Target, a bacteriocin immunity protein from Eubacteriales (possibly one domain of it): MNNSTWKSDPRLHAMDASKIALLASFADELASTPENERMRAFLNLNQKLQKESISFSADEKELLFDVLCESLSPPERQKAEMIRRLAGRLR

Starting binder, a 117-residue nanobody: EVQLVESGGGLVQPGGSLRLSCVGSGRISSDVLWGWYRQAPGQEPEFLARILWDGSTYYADSVKGRFTISRDLAKSTVYLQMDYLKPEDTAVYYCNAVDLDRARAAWGQGTQVTVSS

Structure prediction before any mutation:
């Protein structure tokens, strides 16, 4: 998937406008980040999401993760998915 | 920076139709998601319809089959065609635009729709 694909993702249909705007800002930040720094930026954004007062549903978090991963290379996507799975186990 | 103005509200009899318009002004990118919401007094805002980037449309169950969202990209305008109106459709109707390039949402001031015999 690419940036234009997520803008038509059905999971956006009833999502709160402020959450969509935040998703767009995270996607733009990653897309404008140099390729060799994107994984670090991804991890920082994930940390910010955990600290945000805005509550995202599980489906919304899944969409956010998928969209942010579209800016990562395939090896980086695999790393991000592994980190997500490990973080879920360590909770 | 983006300003939205709704129009087309008013008083209509049950079973009637109205067409709402929402015109955007200011610097609006080509990557905008448009939506319509409504709020009756003392109620939470209710999502009605959204048109996604590829033009696909989605509706709340309460209005599906009666309301139609459309857009005119050249005019920076979104529409809500409302048919078979019922008294329970009485509310202030708001348009919303999410500018995906600027990562910002904008809301209009609202337009009153009253359905009464």

The site runs along the target's helical segments from W6 to S25, together with loop residues N2, D9, M15 and D16. Numbering is sequential along each chain and follows no antibody scheme. All structures and binding effects here are computed, and none is measured.

Every substitution is in the binder, and each variant is compared with the reference, the best design so far. The first reference is the starting nanobody, which has no reliably modelled position on the target.

Q: What does L33I do in CDR1, where the leucine has no dependable contacts yet?

A: It is predicted to impair binding. The variant's placement is also uncertain, so contacts cannot explain the result.

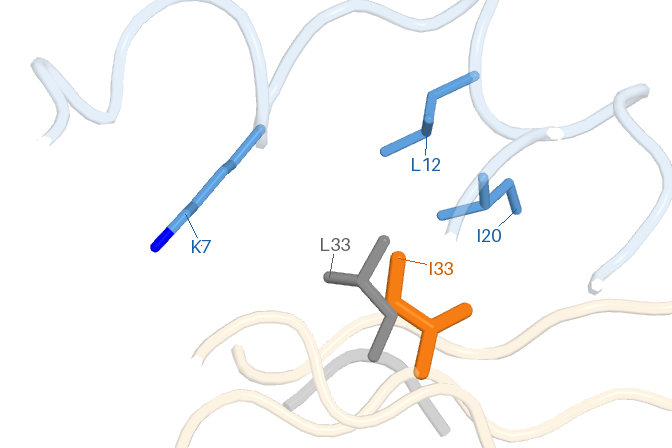
L33I near target K7, L12 and I20, with the old side chain gray, the new one orange and target residues blue. Each close-up shows one of several predicted models, with close polar atoms joined by dashes; some don't hold up in repeat predictions, and the text doesn't count them.

Q: What about Y58L in CDR2, where the tyrosine likewise has no known partner?

A: The swap is predicted to impair binding. It removes a ring and a hydroxyl, but without a trustworthy complex the cause stays open.

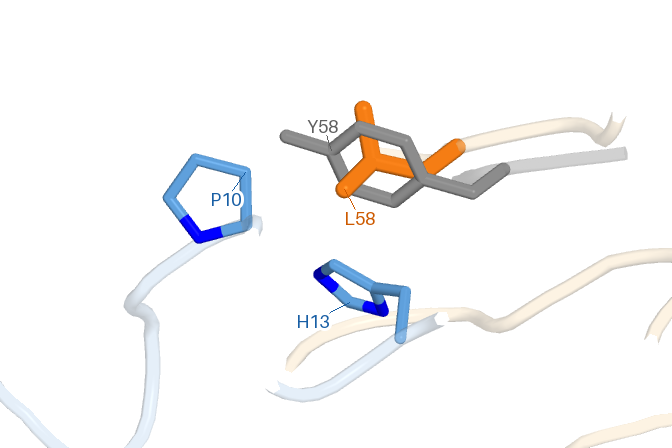
Y58L with target P10 and H13.

Q: How does W53V fare, replacing a CDR2 tryptophan whose contacts are also unknown?

A: This variant is predicted to improve binding and becomes the reference. The nanobody now settles into a defined position, with V53 against target K7. The bulky tryptophan may have obstructed that approach.

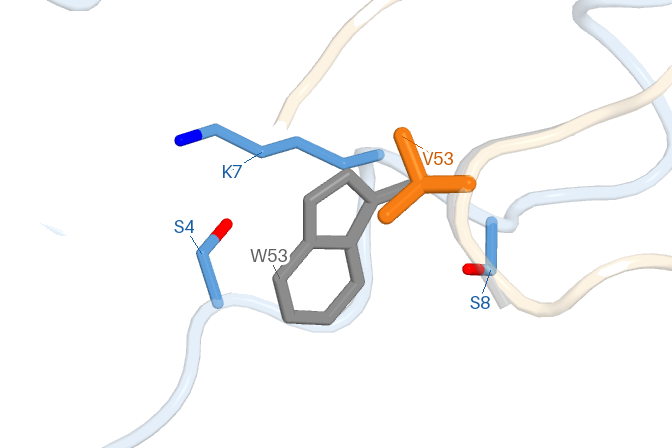
W53V with target S4, K7 and S8.

Q: What does L33I do in this background, where the leucine rests against target L12 and I20?

A: Here it is predicted to improve binding, and it is kept. Isoleucine touches the same two residues, while binder R50 gains contact with target H13. Binder V53 leaves target K7, and binder D54 loses a backbone hydrogen bond to target S8. The new branching may shift how the nanobody sits, a benefit that apparently depends on having V53.

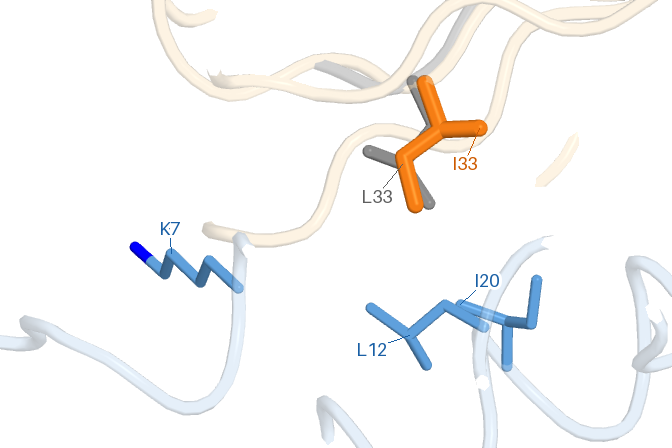
L33I with target K7, L12 and I20.

Q: In CDR3, R104 only grazes target A21. What follows from R104P?

A: The substitution is predicted to impair binding severely, and the binder's placement becomes uncertain. Proline restricts the backbone and lacks an amide hydrogen, so it may distort the loop.

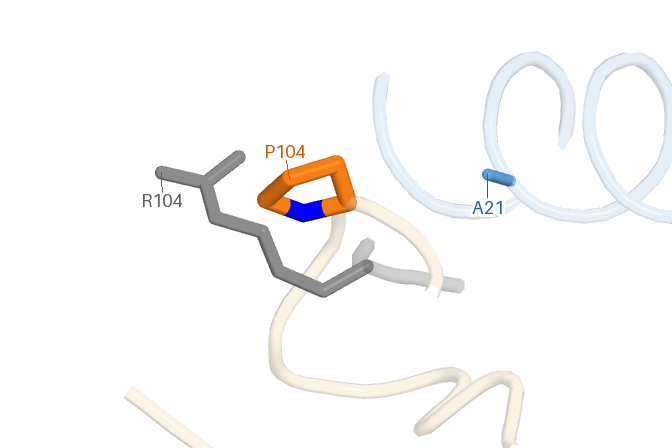
R104P with target A21.

Q: What about D31N+L52Q+N96F? Binder D31 lies against target K7 in a salt bridge, L52 brushes target D9, P10, L12 and H13, and N96 just reaches target A17.

A: Together they are predicted to impair binding greatly, leaving no reliable complex. Losing the charge at 31, making 52 polar or enlarging 96 could each contribute, but this variant cannot separate them.

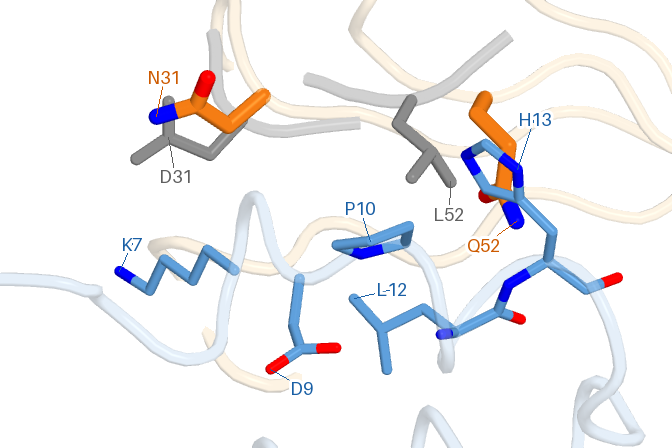
L52Q and D31N with target K7, D9, P10, L12 and H13.

Q: And L52E alone, at that light contact with target D9, P10, L12 and H13?

A: This too is predicted to impair binding sharply, with no dependable placement. A charged group is probably costly to bury beside target P10 and L12, and target D9 may repel it.

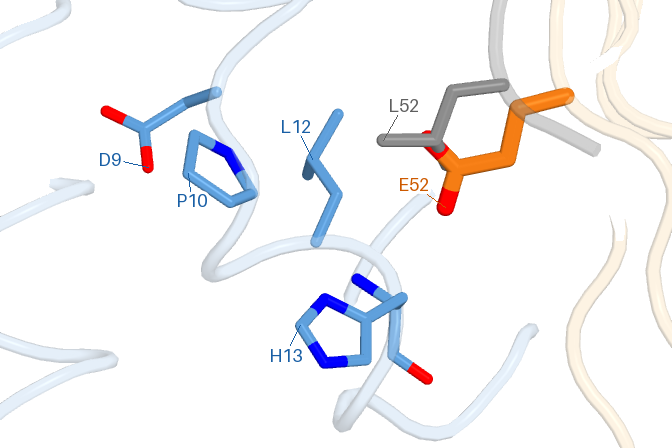
L52E with target D9, P10, L12 and H13.

Q: V98 in CDR3 sits against target A17, I20 and A21. What does V98T change?

A: It is predicted to impair binding. Threonine keeps target I20 and A21 but loses A17. The two side chains have similar shapes, so the likely problem is a hydroxyl facing a nonpolar patch.

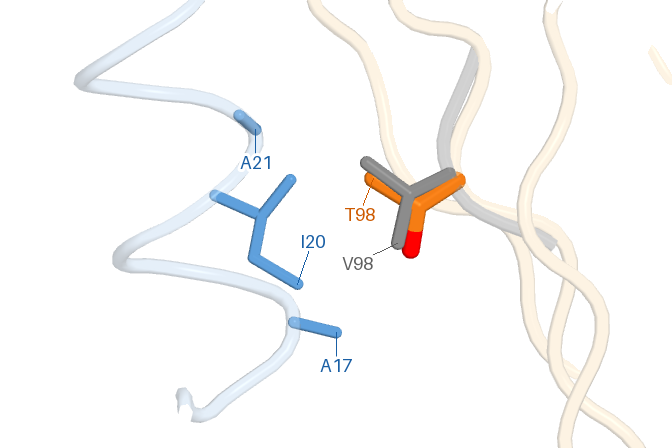
V98T with target A17, I20 and A21.

Q: Binder Y58 now leans on target H13. How does Y58S compare?

A: Serine is predicted to improve binding and is carried forward. It retains the contact and adds a hydrogen bond to target H13, and binder S56 forms one too. A short side chain probably lets both hydroxyls reach the histidine.

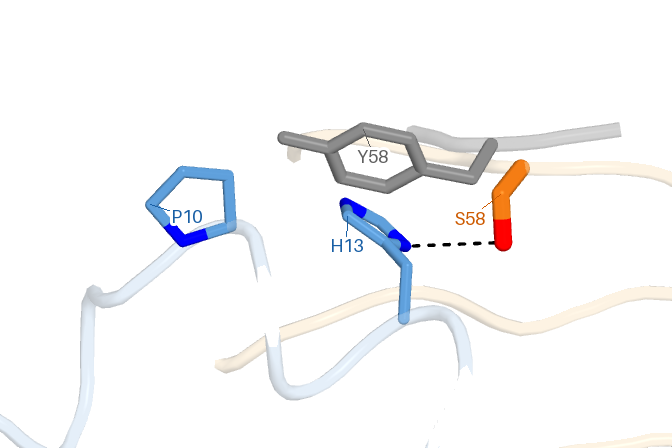
Y58S with target P10 and H13.

Q: What comes of S30D+D101V+A105L? In CDR1, S30 has no lasting target contact; in CDR3, D101 forms a salt bridge with target K7 and A105 skims target A21.

A: The combination is predicted to improve binding, and all three enter the reference. D30 still has no regular partner, V101 gives up the salt bridge and only grazes target K7, and L105 lies against target A17 and S18. The leucine's added contact is a plausible gain, though no substitution is tested alone.

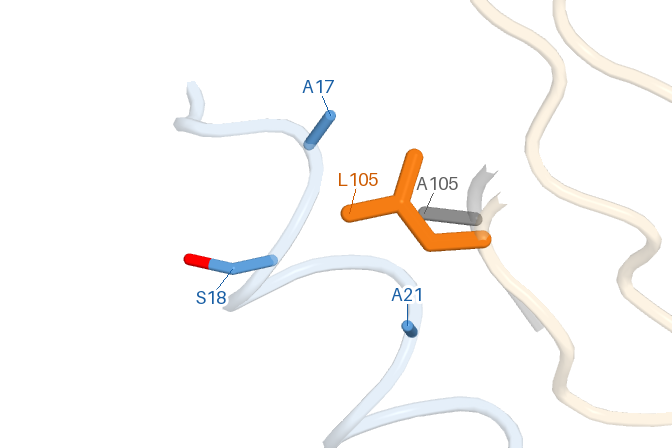
A105L with target A17, S18 and A21.

Q: A103 in CDR3 nestles against target A24 and S25. What is the effect of A103R?

A: It is predicted to impair binding heavily. Arginine keeps both contacts and adds a salt bridge with target D28, so the contacts alone do not explain the loss. The space may be too tight for a long side chain.

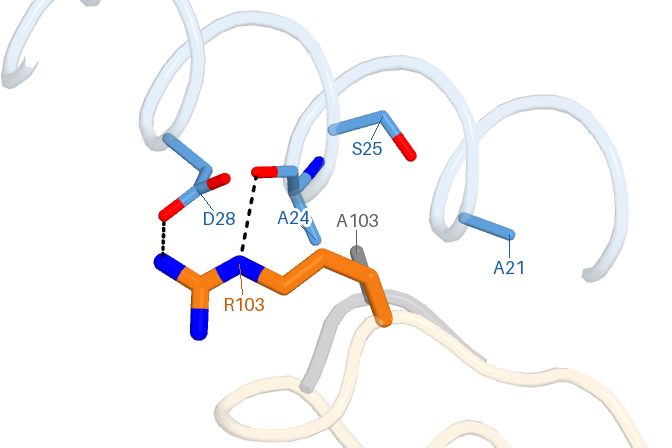
A103R with target A21, A24, S25 and D28.

Q: What happens with S58Y, given that the serine touches and hydrogen-bonds to target H13?

A: Restoring tyrosine is predicted to impair binding. The ring still touches target H13, but the hydrogen bonds from binder positions 56 and 58 disappear, as does binder L52's contact with that histidine. This supports the idea that a small polar residue lets its neighbors close in.

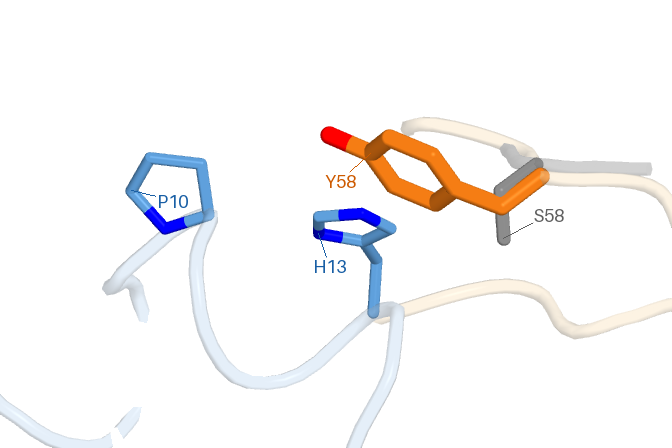
S58Y with target P10 and H13.

Q: Binder D31 pairs with target K7. What does D31E do?

A: Predicted binding is essentially unchanged, and the reference keeps D31. Glutamate makes the same salt bridge, probably because the flexible lysine accommodates either length.

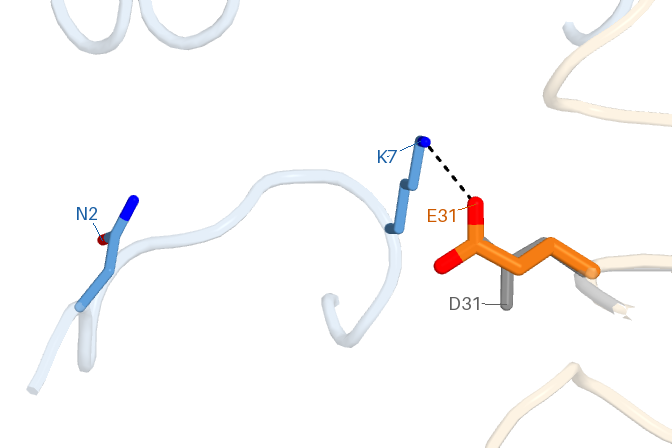
D31E with target N2 and K7.

Q: L100 in CDR3 presses against target W6 and K7. How does L100V fare?

A: The shorter residue is predicted to impair binding. Valine touches the same partners, so any explanation is tentative, but it may cover the tryptophan ring and lysine chain less fully.

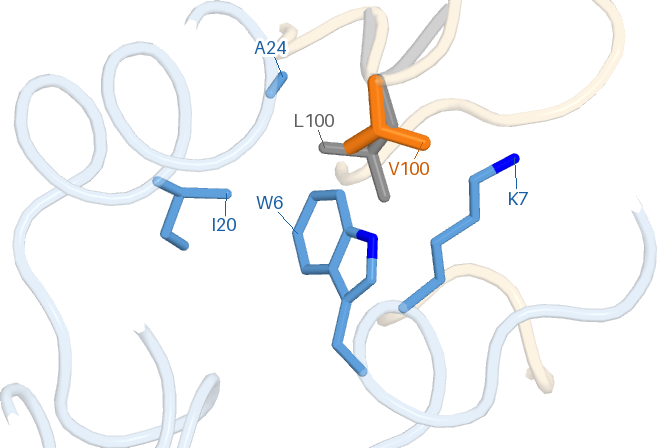
L100V with target W6, K7, I20 and A24.

Q: What about L52R, with the leucine now seated against target L12 and H13?

A: Arginine is predicted to impair binding drastically, and the complex is no longer well defined. Since both charges fare badly here, the position probably needs a nonpolar side chain.

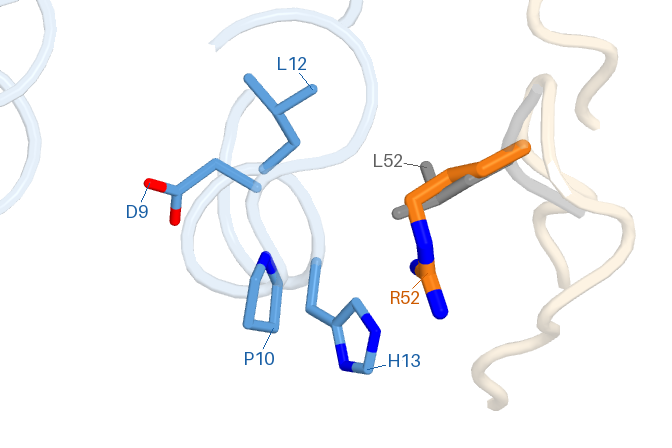
L52R with target D9, P10, L12 and H13.

Q: How does A103Y affect the alanine's spot beside target A24 and S25?

A: It is predicted to impair binding by a wide margin, although tyrosine keeps both contacts and reaches target D28. As with arginine, crowding against the helix is the likely cause.

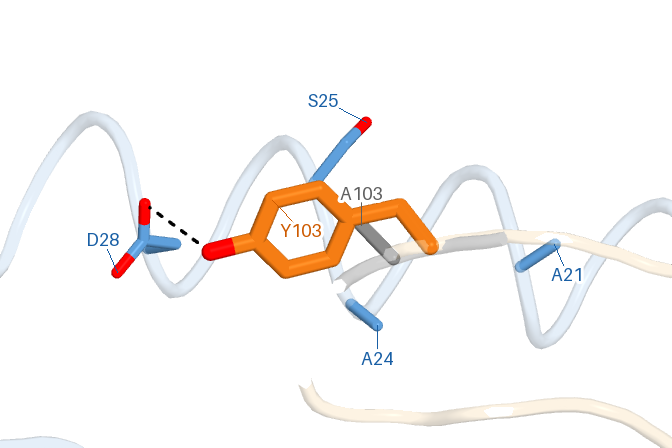
A103Y with target A21, A24, S25 and D28.

Q: What results from V53W+S58Y+V101D? Both valines lightly touch target K7, while S58 contacts and hydrogen-bonds to target H13.

A: These three reversions are predicted to impair binding severely, and the binder loses its reliable placement. Earlier variants suggest that bulk at 53 and 58 is unfavorable, but the shares cannot be assigned, and V101D is never tested alone.

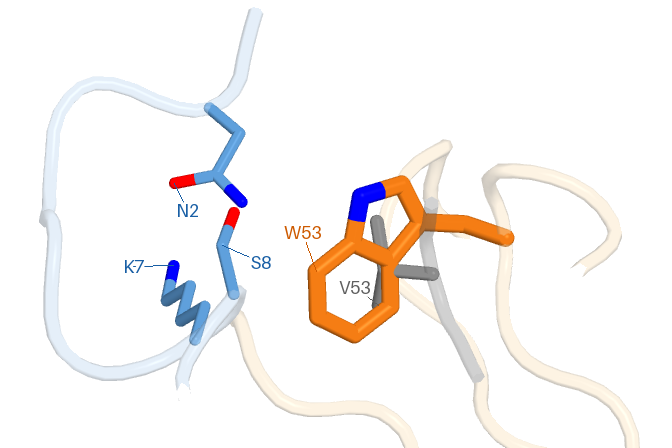
V53W with target N2, K7 and S8.

The best design overall carries S30D+L33I+W53V+Y58S+D101V+A105L. It is predicted to bind far better than the starting nanobody, and its interface is modelled with confidence.

Final sequence: EVQLVESGGGLVQPGGSLRLSCVGSGRISDDVIWGWYRQAPGQEPEFLARILVDGSTSYADSVKGRFTISRDLAKSTVYLQMDYLKPEDTAVYYCNAVDLVRARLAWGQGTQVTVSS

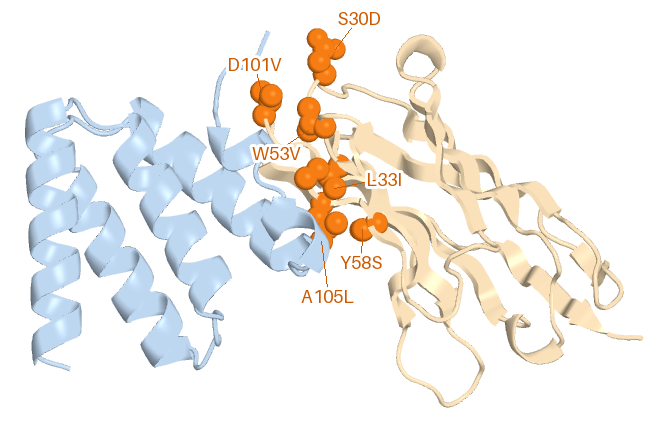
The final complex, with the target pale blue, the binder pale orange and side chains that differ from the start as orange spheres.

For this target, the predictions favor close nonpolar contact along the helices. Binder I33 and V98 meet target I20, with V98 also covering target A17 and A21. Binder L100 lies against target W6 and K7, and binder L105, introduced as part of a combination, meets target A17 and S18. Position 103 is best left as a small alanine facing target A24 and S25.

Around target H13, the predictions favor a nonpolar leucine at binder position 52 and hydrogen-bonding serines at 56 and 58, while binder R50 hydrogen-bonds to the backbone of target L12, H13 and M15. An acid at binder position 31, either aspartate or glutamate, pairs with target K7.

The predictions argue against charge at binder position 52, bulky residues at 53, 58 and 103, a hydroxyl at 98, shortening at 100 and proline at 104. Even a new salt bridge can accompany weaker predicted binding, so a side chain's fit appears to matter more than the partners it adds.